Student: A tryptophan sits on one strand of this site, among charged and hydrophobic neighbours. The target is small ribosomal subunit protein bS6 from the Microgenomates group, and the binder is a nanobody, numbered sequentially.

Target: MINTFPFVMIITMRSYELTLILNAGLDKSSQEKVLTKIKKIIDDSGGKMGKVEEWGKRQLSYPIKKQKEGVYLLLTLELEGKEAKKIEEKLKLEESVLRHLLIRKE

Starting nanobody: EVQLVESGGGQVETGGSLRLSCQASGSTPSIHIMAWFRQRPGKEREFVATIWVSDGFKTYGSSVKGRFTISRDNAKSTVYLQMNSLKPEDTAVYYCYALSRRGQSWGQGTQVTVSS

Tutor: Every structure and every shift in binding here comes from computation, not measurement. Each candidate is compared with the parent sequence, the best design so far.

Student: What about p.Lys58Leu, in CDR2, where the lysine's backbone hydrogen-bonds to target Ser61?

Tutor: Predicted binding is weaker. Leucine keeps those bonds and adds packing against Ser61, so the contacts don't explain the drop.

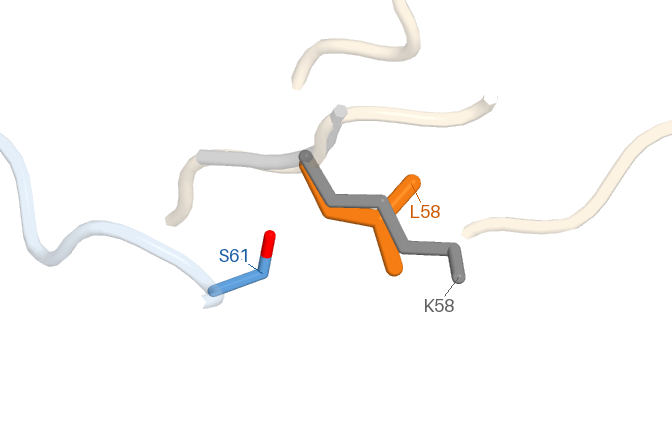
Position 58 with p.Lys58Leu beside target Ser61, the old side chain gray, the new orange and the target blue. Dashes in these pictures mark polar contacts in a single prediction; the description keeps to bonds found in a majority of the models.

Student: CDR2's Asp55 forms a salt bridge with target Arg99. How does p.Asp55Tyr fare?

Tutor: It is predicted to bind far worse, with no reliable placement on the target. A bulky, neutral ring cannot replace the charge pair, which probably matters.

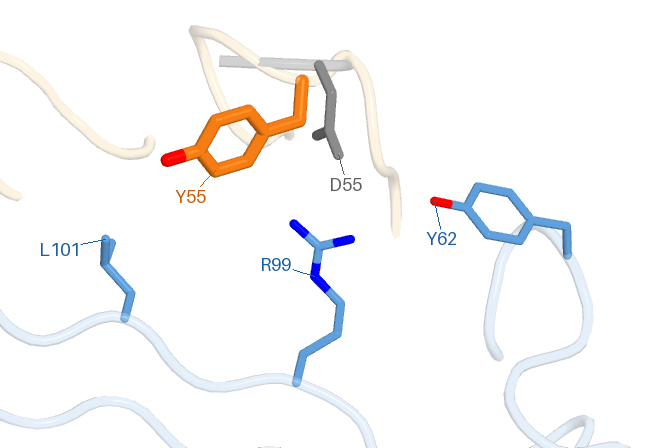
The p.Asp55Tyr candidate overlaid on the parent's pose, near target Tyr62, Arg99 and Leu101.

Student: Take p.His32Tyr in CDR1 with p.Leu99His and p.Gln104Arg in CDR3. His32 rests on target Leu101 and Ile103, Leu99 also meets Ile103, and Gln104 grazes target Glu17 and Leu74.

Tutor: Predicted binding is much stronger, and this becomes the parent sequence. Tyr32 keeps the same partners. His99 hydrogen-bonds to Glu17 and touches Leu74, while the new arginine pairs with target Glu53 and lies against target Trp55 and Leu74. Binder Arg101 loses its salt bridge to target Glu106. Complementing the glutamates plausibly helps, but no single mutation can be credited.

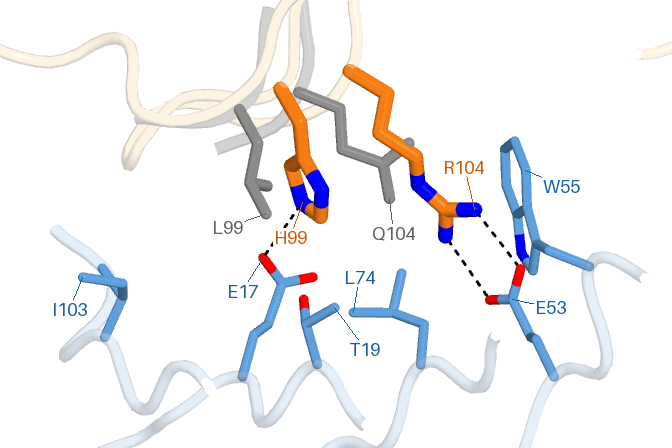
Mutations p.Gln104Arg and p.Leu99His among target Glu17, Glu53, Trp55, Leu74 and Ile103.

Student: That CDR3 Arg101 still touches target Glu106, with a hydrogen bond between their backbones. What does p.Arg101Ser do?

Tutor: It is predicted to stabilize the complex and is carried forward. Serine keeps those contacts and adds a hydrogen bond to Glu106, while binder His99 gains packing on target Ile103. A small hydroxyl may fit better than a long, unpaired cation.

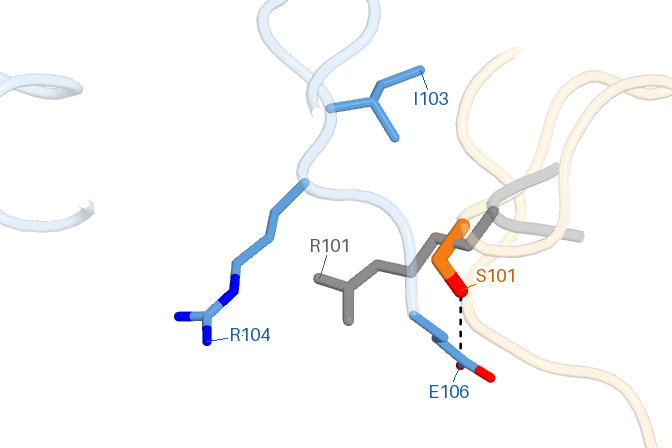
Mutation p.Arg101Ser near target Ile103, Arg104 and Glu106.

Student: And p.Lys58Thr, where the binder's backbone pairs with target Ser61?

Tutor: Predicted binding is essentially unchanged, so lysine stays. Threonine preserves the pairing and adds a hydrogen bond to Ser61. Given the leucine result, this position may prefer polar side chains without needing a charge.

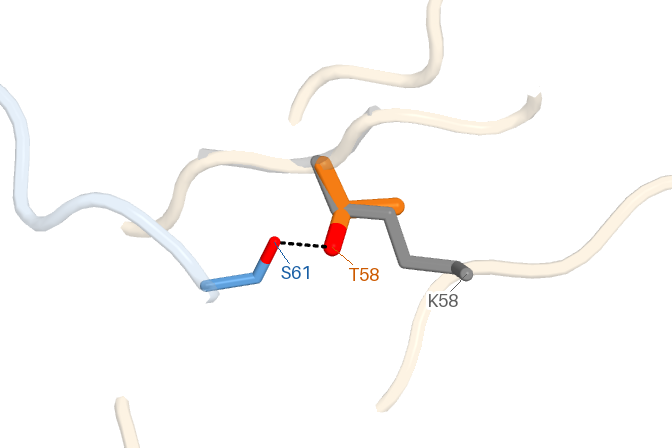
Mutation p.Lys58Thr beside target Ser61.

Student: Consider p.Phe57Leu, p.Ser101Pro and p.Arg104Asn. CDR2's Phe57 nestles among target Ile21, Leu60, Tyr62, Ile64 and Arg99. Ser101 bonds to target Glu106, and Arg104 engages target Glu53, Trp55 and Leu74.

Tutor: This candidate is far inferior by the score. Leucine misses Ile21 and Leu60, proline lacks serine's extra bond, and asparagine trades arginine's partners for hydrogen bonds to target Glu17 and Lys105. Any of these could contribute.

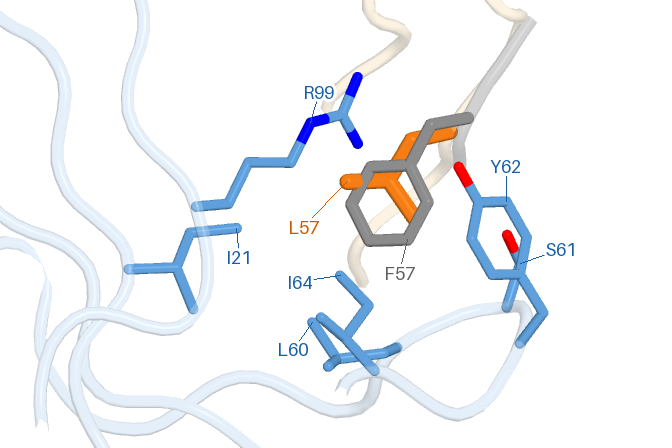
Mutation p.Phe57Leu amid target Ile21, Leu60, Tyr62, Ile64 and Arg99.

Student: CDR2's Thr59 leans on target Arg58. What happens with p.Thr59Val?

Tutor: It is predicted to diminish binding sharply. Valine still touches Arg58, but binder Thr50 loses its hydrogen bond to that residue, and binder Arg104 leaves target Trp55. The shapes are so similar that the missing hydroxyl is the likely cause.

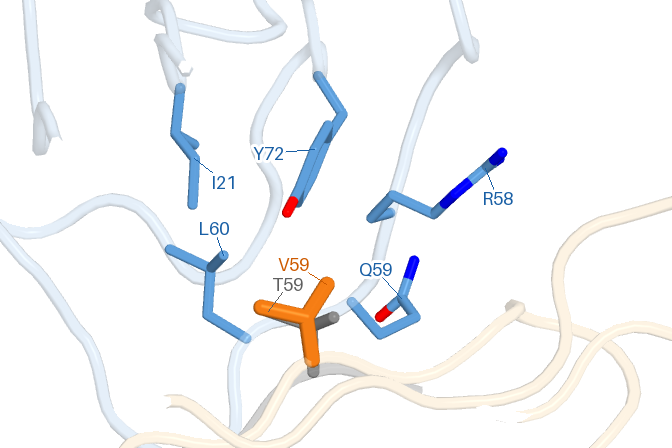
Mutation p.Thr59Val near target Arg58, Gln59 and Leu60.

Student: How about p.Tyr97Leu, at the base of CDR3, where tyrosine contacts target Trp55?

Tutor: The candidate is predicted to bind worse. Leucine still reaches Trp55, but binder His99 loses packing on target Glu17 and Ile103, and Thr50's bond is again absent. An aromatic ring may suit the flat tryptophan better.

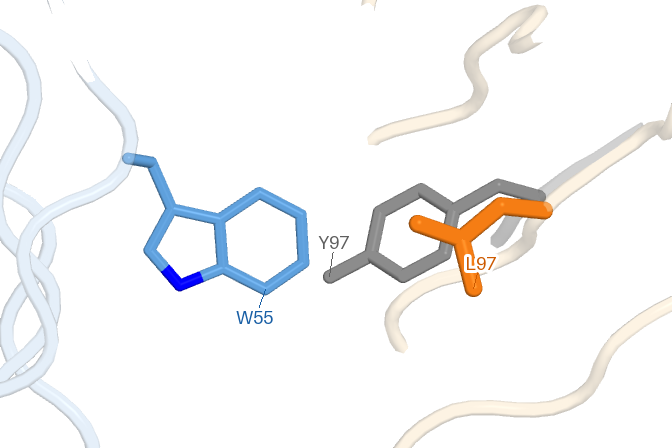
Mutation p.Tyr97Leu against target Trp55.

Student: Suppose p.Ile33Leu joins p.Ser101Pro and p.Arg104Val. CDR1's Ile33 sits on target Leu101, Ser101 holds target Glu106, and Arg104 spans target Glu53, Trp55 and Leu74.

Tutor: Together they are predicted to destabilize the complex greatly. Leu33 only brushes Leu101 and target Tyr72, proline retains just the backbone bond, and valine scarcely reaches the target. Contact thins at every mutated position, so the blame cannot be apportioned.

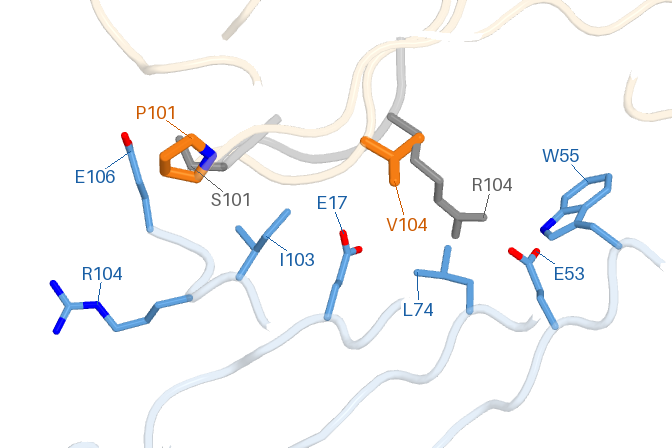
Mutations p.Ser101Pro and p.Arg104Val near target Glu53, Trp55, Leu74 and Glu106.

Student: CDR3's Gly103 only skims target Glu17. What comes of p.Gly103Arg?

Tutor: The score hardly moves, and glycine stays. Arginine makes no lasting contact with the target. Thr50's bond disappears here too, so that loss alone need not be costly.

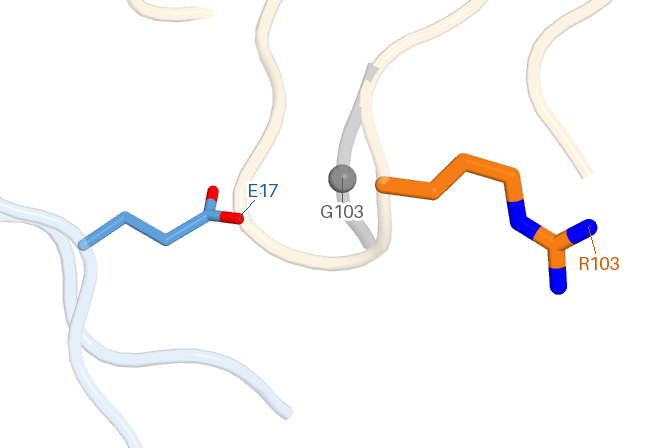
Mutation p.Gly103Arg near target Glu17.

Student: And p.Gly103Asp, with the opposite charge near that glutamate?

Tutor: Predicted binding is again about level, and the parent sequence stands. Aspartate finds no steady partner, and binder Tyr32 and His99 shed some packing. Side chains here probably point toward solvent.

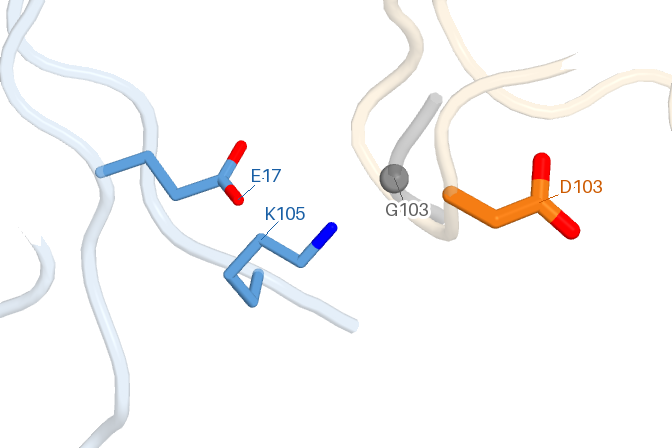
Mutation p.Gly103Asp near target Glu17 and Lys105.

Student: What of p.Phe57Tyr, in the pocket of target Ile21, Leu60, Tyr62, Ile64 and Arg99?

Tutor: It is inferior by the score. Tyrosine hydrogen-bonds to the backbone of Tyr62 and keeps the other partners except Ile21. Perhaps this largely hydrophobic pocket accommodates a hydroxyl poorly.

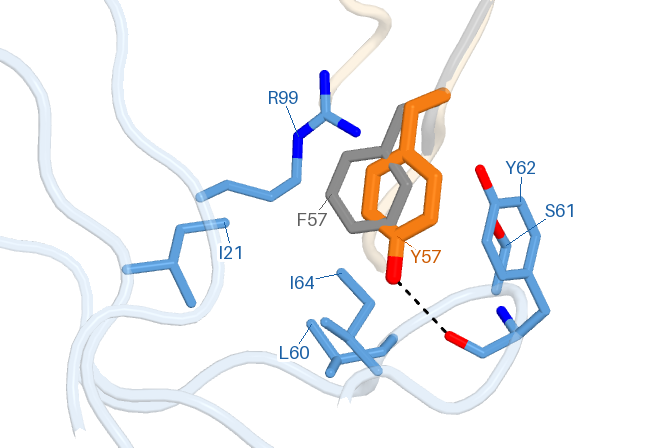
Mutation p.Phe57Tyr amid target Ile21, Leu60, Tyr62, Ile64 and Arg99.

Student: CDR2's Trp52 covers target Thr19, Ile21, Arg99, His100 and Leu101. How does p.Trp52Tyr compare?

Tutor: It is predicted to boost binding and joins the parent sequence. Tyrosine keeps only Arg99 and Leu101, and binder Phe57 loses target Ile21. The contacts don't account for the gain, though a smaller ring might fit with less strain.

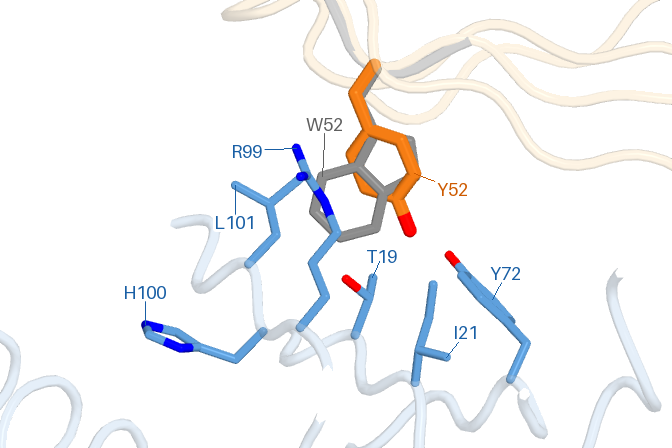
Mutation p.Trp52Tyr near target Thr19, Ile21, Arg99, His100 and Leu101.

Student: Now p.Ser100Asn, p.Arg102Glu and p.Arg104Ile, all in CDR3. Ser100 lightly touches target Ile103, and Arg102 pairs with target Glu106. Arg104 bridges target Glu17 and Glu53 while contacting Trp55 and Leu74.

Tutor: Predicted binding is far weaker, and no dependable arrangement emerges. Removing both arginines and adding an acid near target glutamates is a plausible cause, though no mutation is isolated.

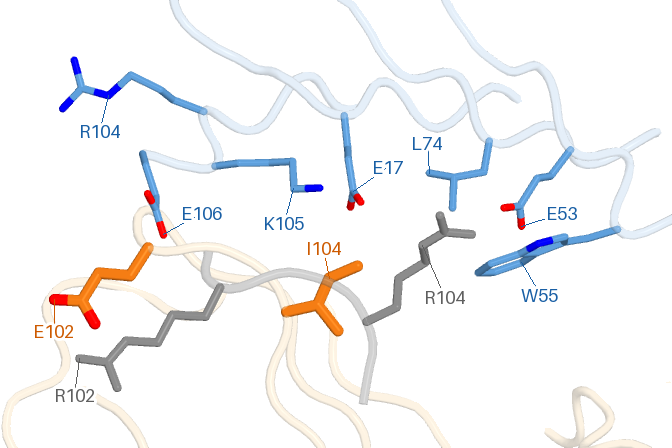
Mutations p.Arg104Ile and p.Arg102Glu near target Glu17, Glu53, Trp55 and Glu106.

Student: What about p.Tyr32Asp, p.Lys58Ser and p.His99Asp? Tyr32 lies on target Leu101 and Ile103, Lys58 bonds to target Ser61, and His99 meets target Glu17, Leu74 and Ile103.

Tutor: That combination is predicted to bind much worse, and its placement is uncertain. Aspartates would face hydrophobic side chains and Glu17, probably a poor match. The serine's share is unknown.

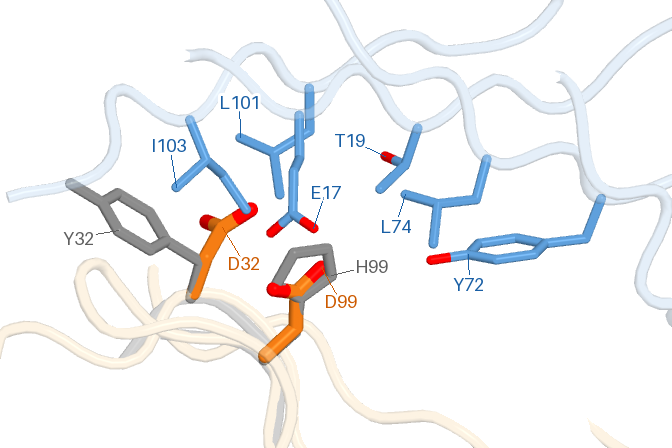
Mutations p.His99Asp and p.Tyr32Asp overlaid on the parent's pose, near target Glu17, Leu74, Leu101 and Ile103.

Student: And p.Thr59Asn, where threonine rests against target Arg58?

Tutor: It is predicted to destabilize the complex severely. Asparagine hydrogen-bonds to Arg58 and touches target Leu60, yet binder Arg102 loses packing on target Glu106, and binder Arg104 again leaves target Trp55. With valine also disfavored, the position may need both threonine's branched shape and its hydroxyl.

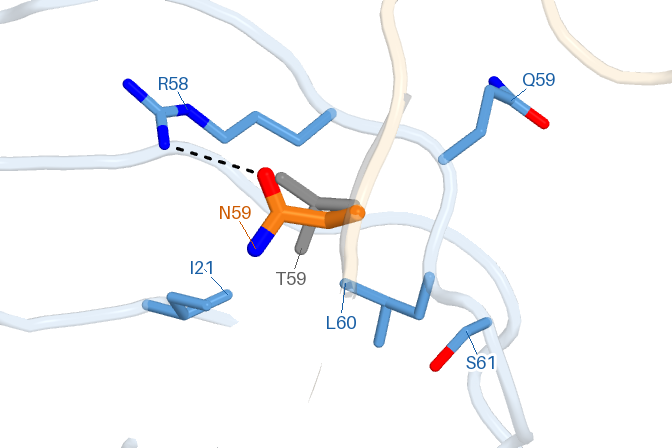
Mutation p.Thr59Asn near target Arg58, Gln59 and Leu60.

Student: Which design is best overall?

Tutor: The one carrying p.His32Tyr, p.Trp52Tyr, p.Leu99His, p.Arg101Ser and p.Gln104Arg. It is predicted to bind far better than the start, with a confidently modelled interface.

Final nanobody: EVQLVESGGGQVETGGSLRLSCQASGSTPSIYIMAWFRQRPGKEREFVATIYVSDGFKTYGSSVKGRFTISRDNAKSTVYLQMNSLKPEDTAVYYCYAHSSRGRSWGQGTQVTVSS

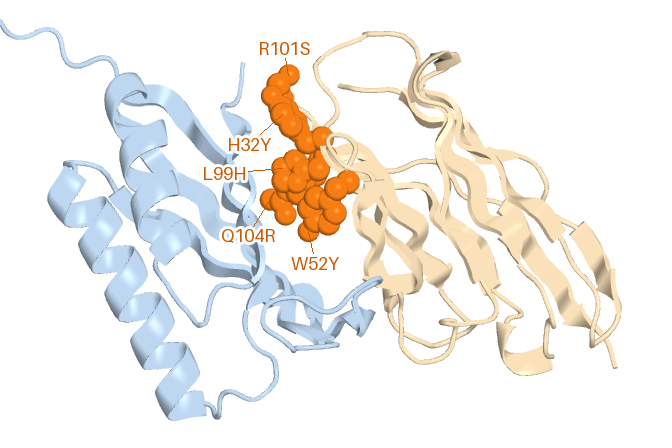
The final complex, target pale blue and binder pale orange, with side chains that differ from the start as orange spheres.

Student: So what does this target want from a binder?

Tutor: The predictions favor backbone pairing of binder Lys58 and Tyr60 with target Ser61 and Gln59, with a polar residue at 58 and threonine at 59. They favor binder Phe57 in the hydrophobic pocket, Tyr52 against target Arg99 and Leu101, and Tyr97 against target Trp55. Binder Asp55 complements target Arg99, and a small, polar Ser101 suits target Glu106.

On evidence from combined mutations only, they also favor binder Tyr32 and Ile33 over target Leu101, and His99, Arg102 and Arg104 facing the target's glutamates. Binder position 103 tolerates either charge. The predictions discourage acids at binder positions 32, 99 and 102, removing the charge at 55 or 104, and assuming that an extra contact means a better design.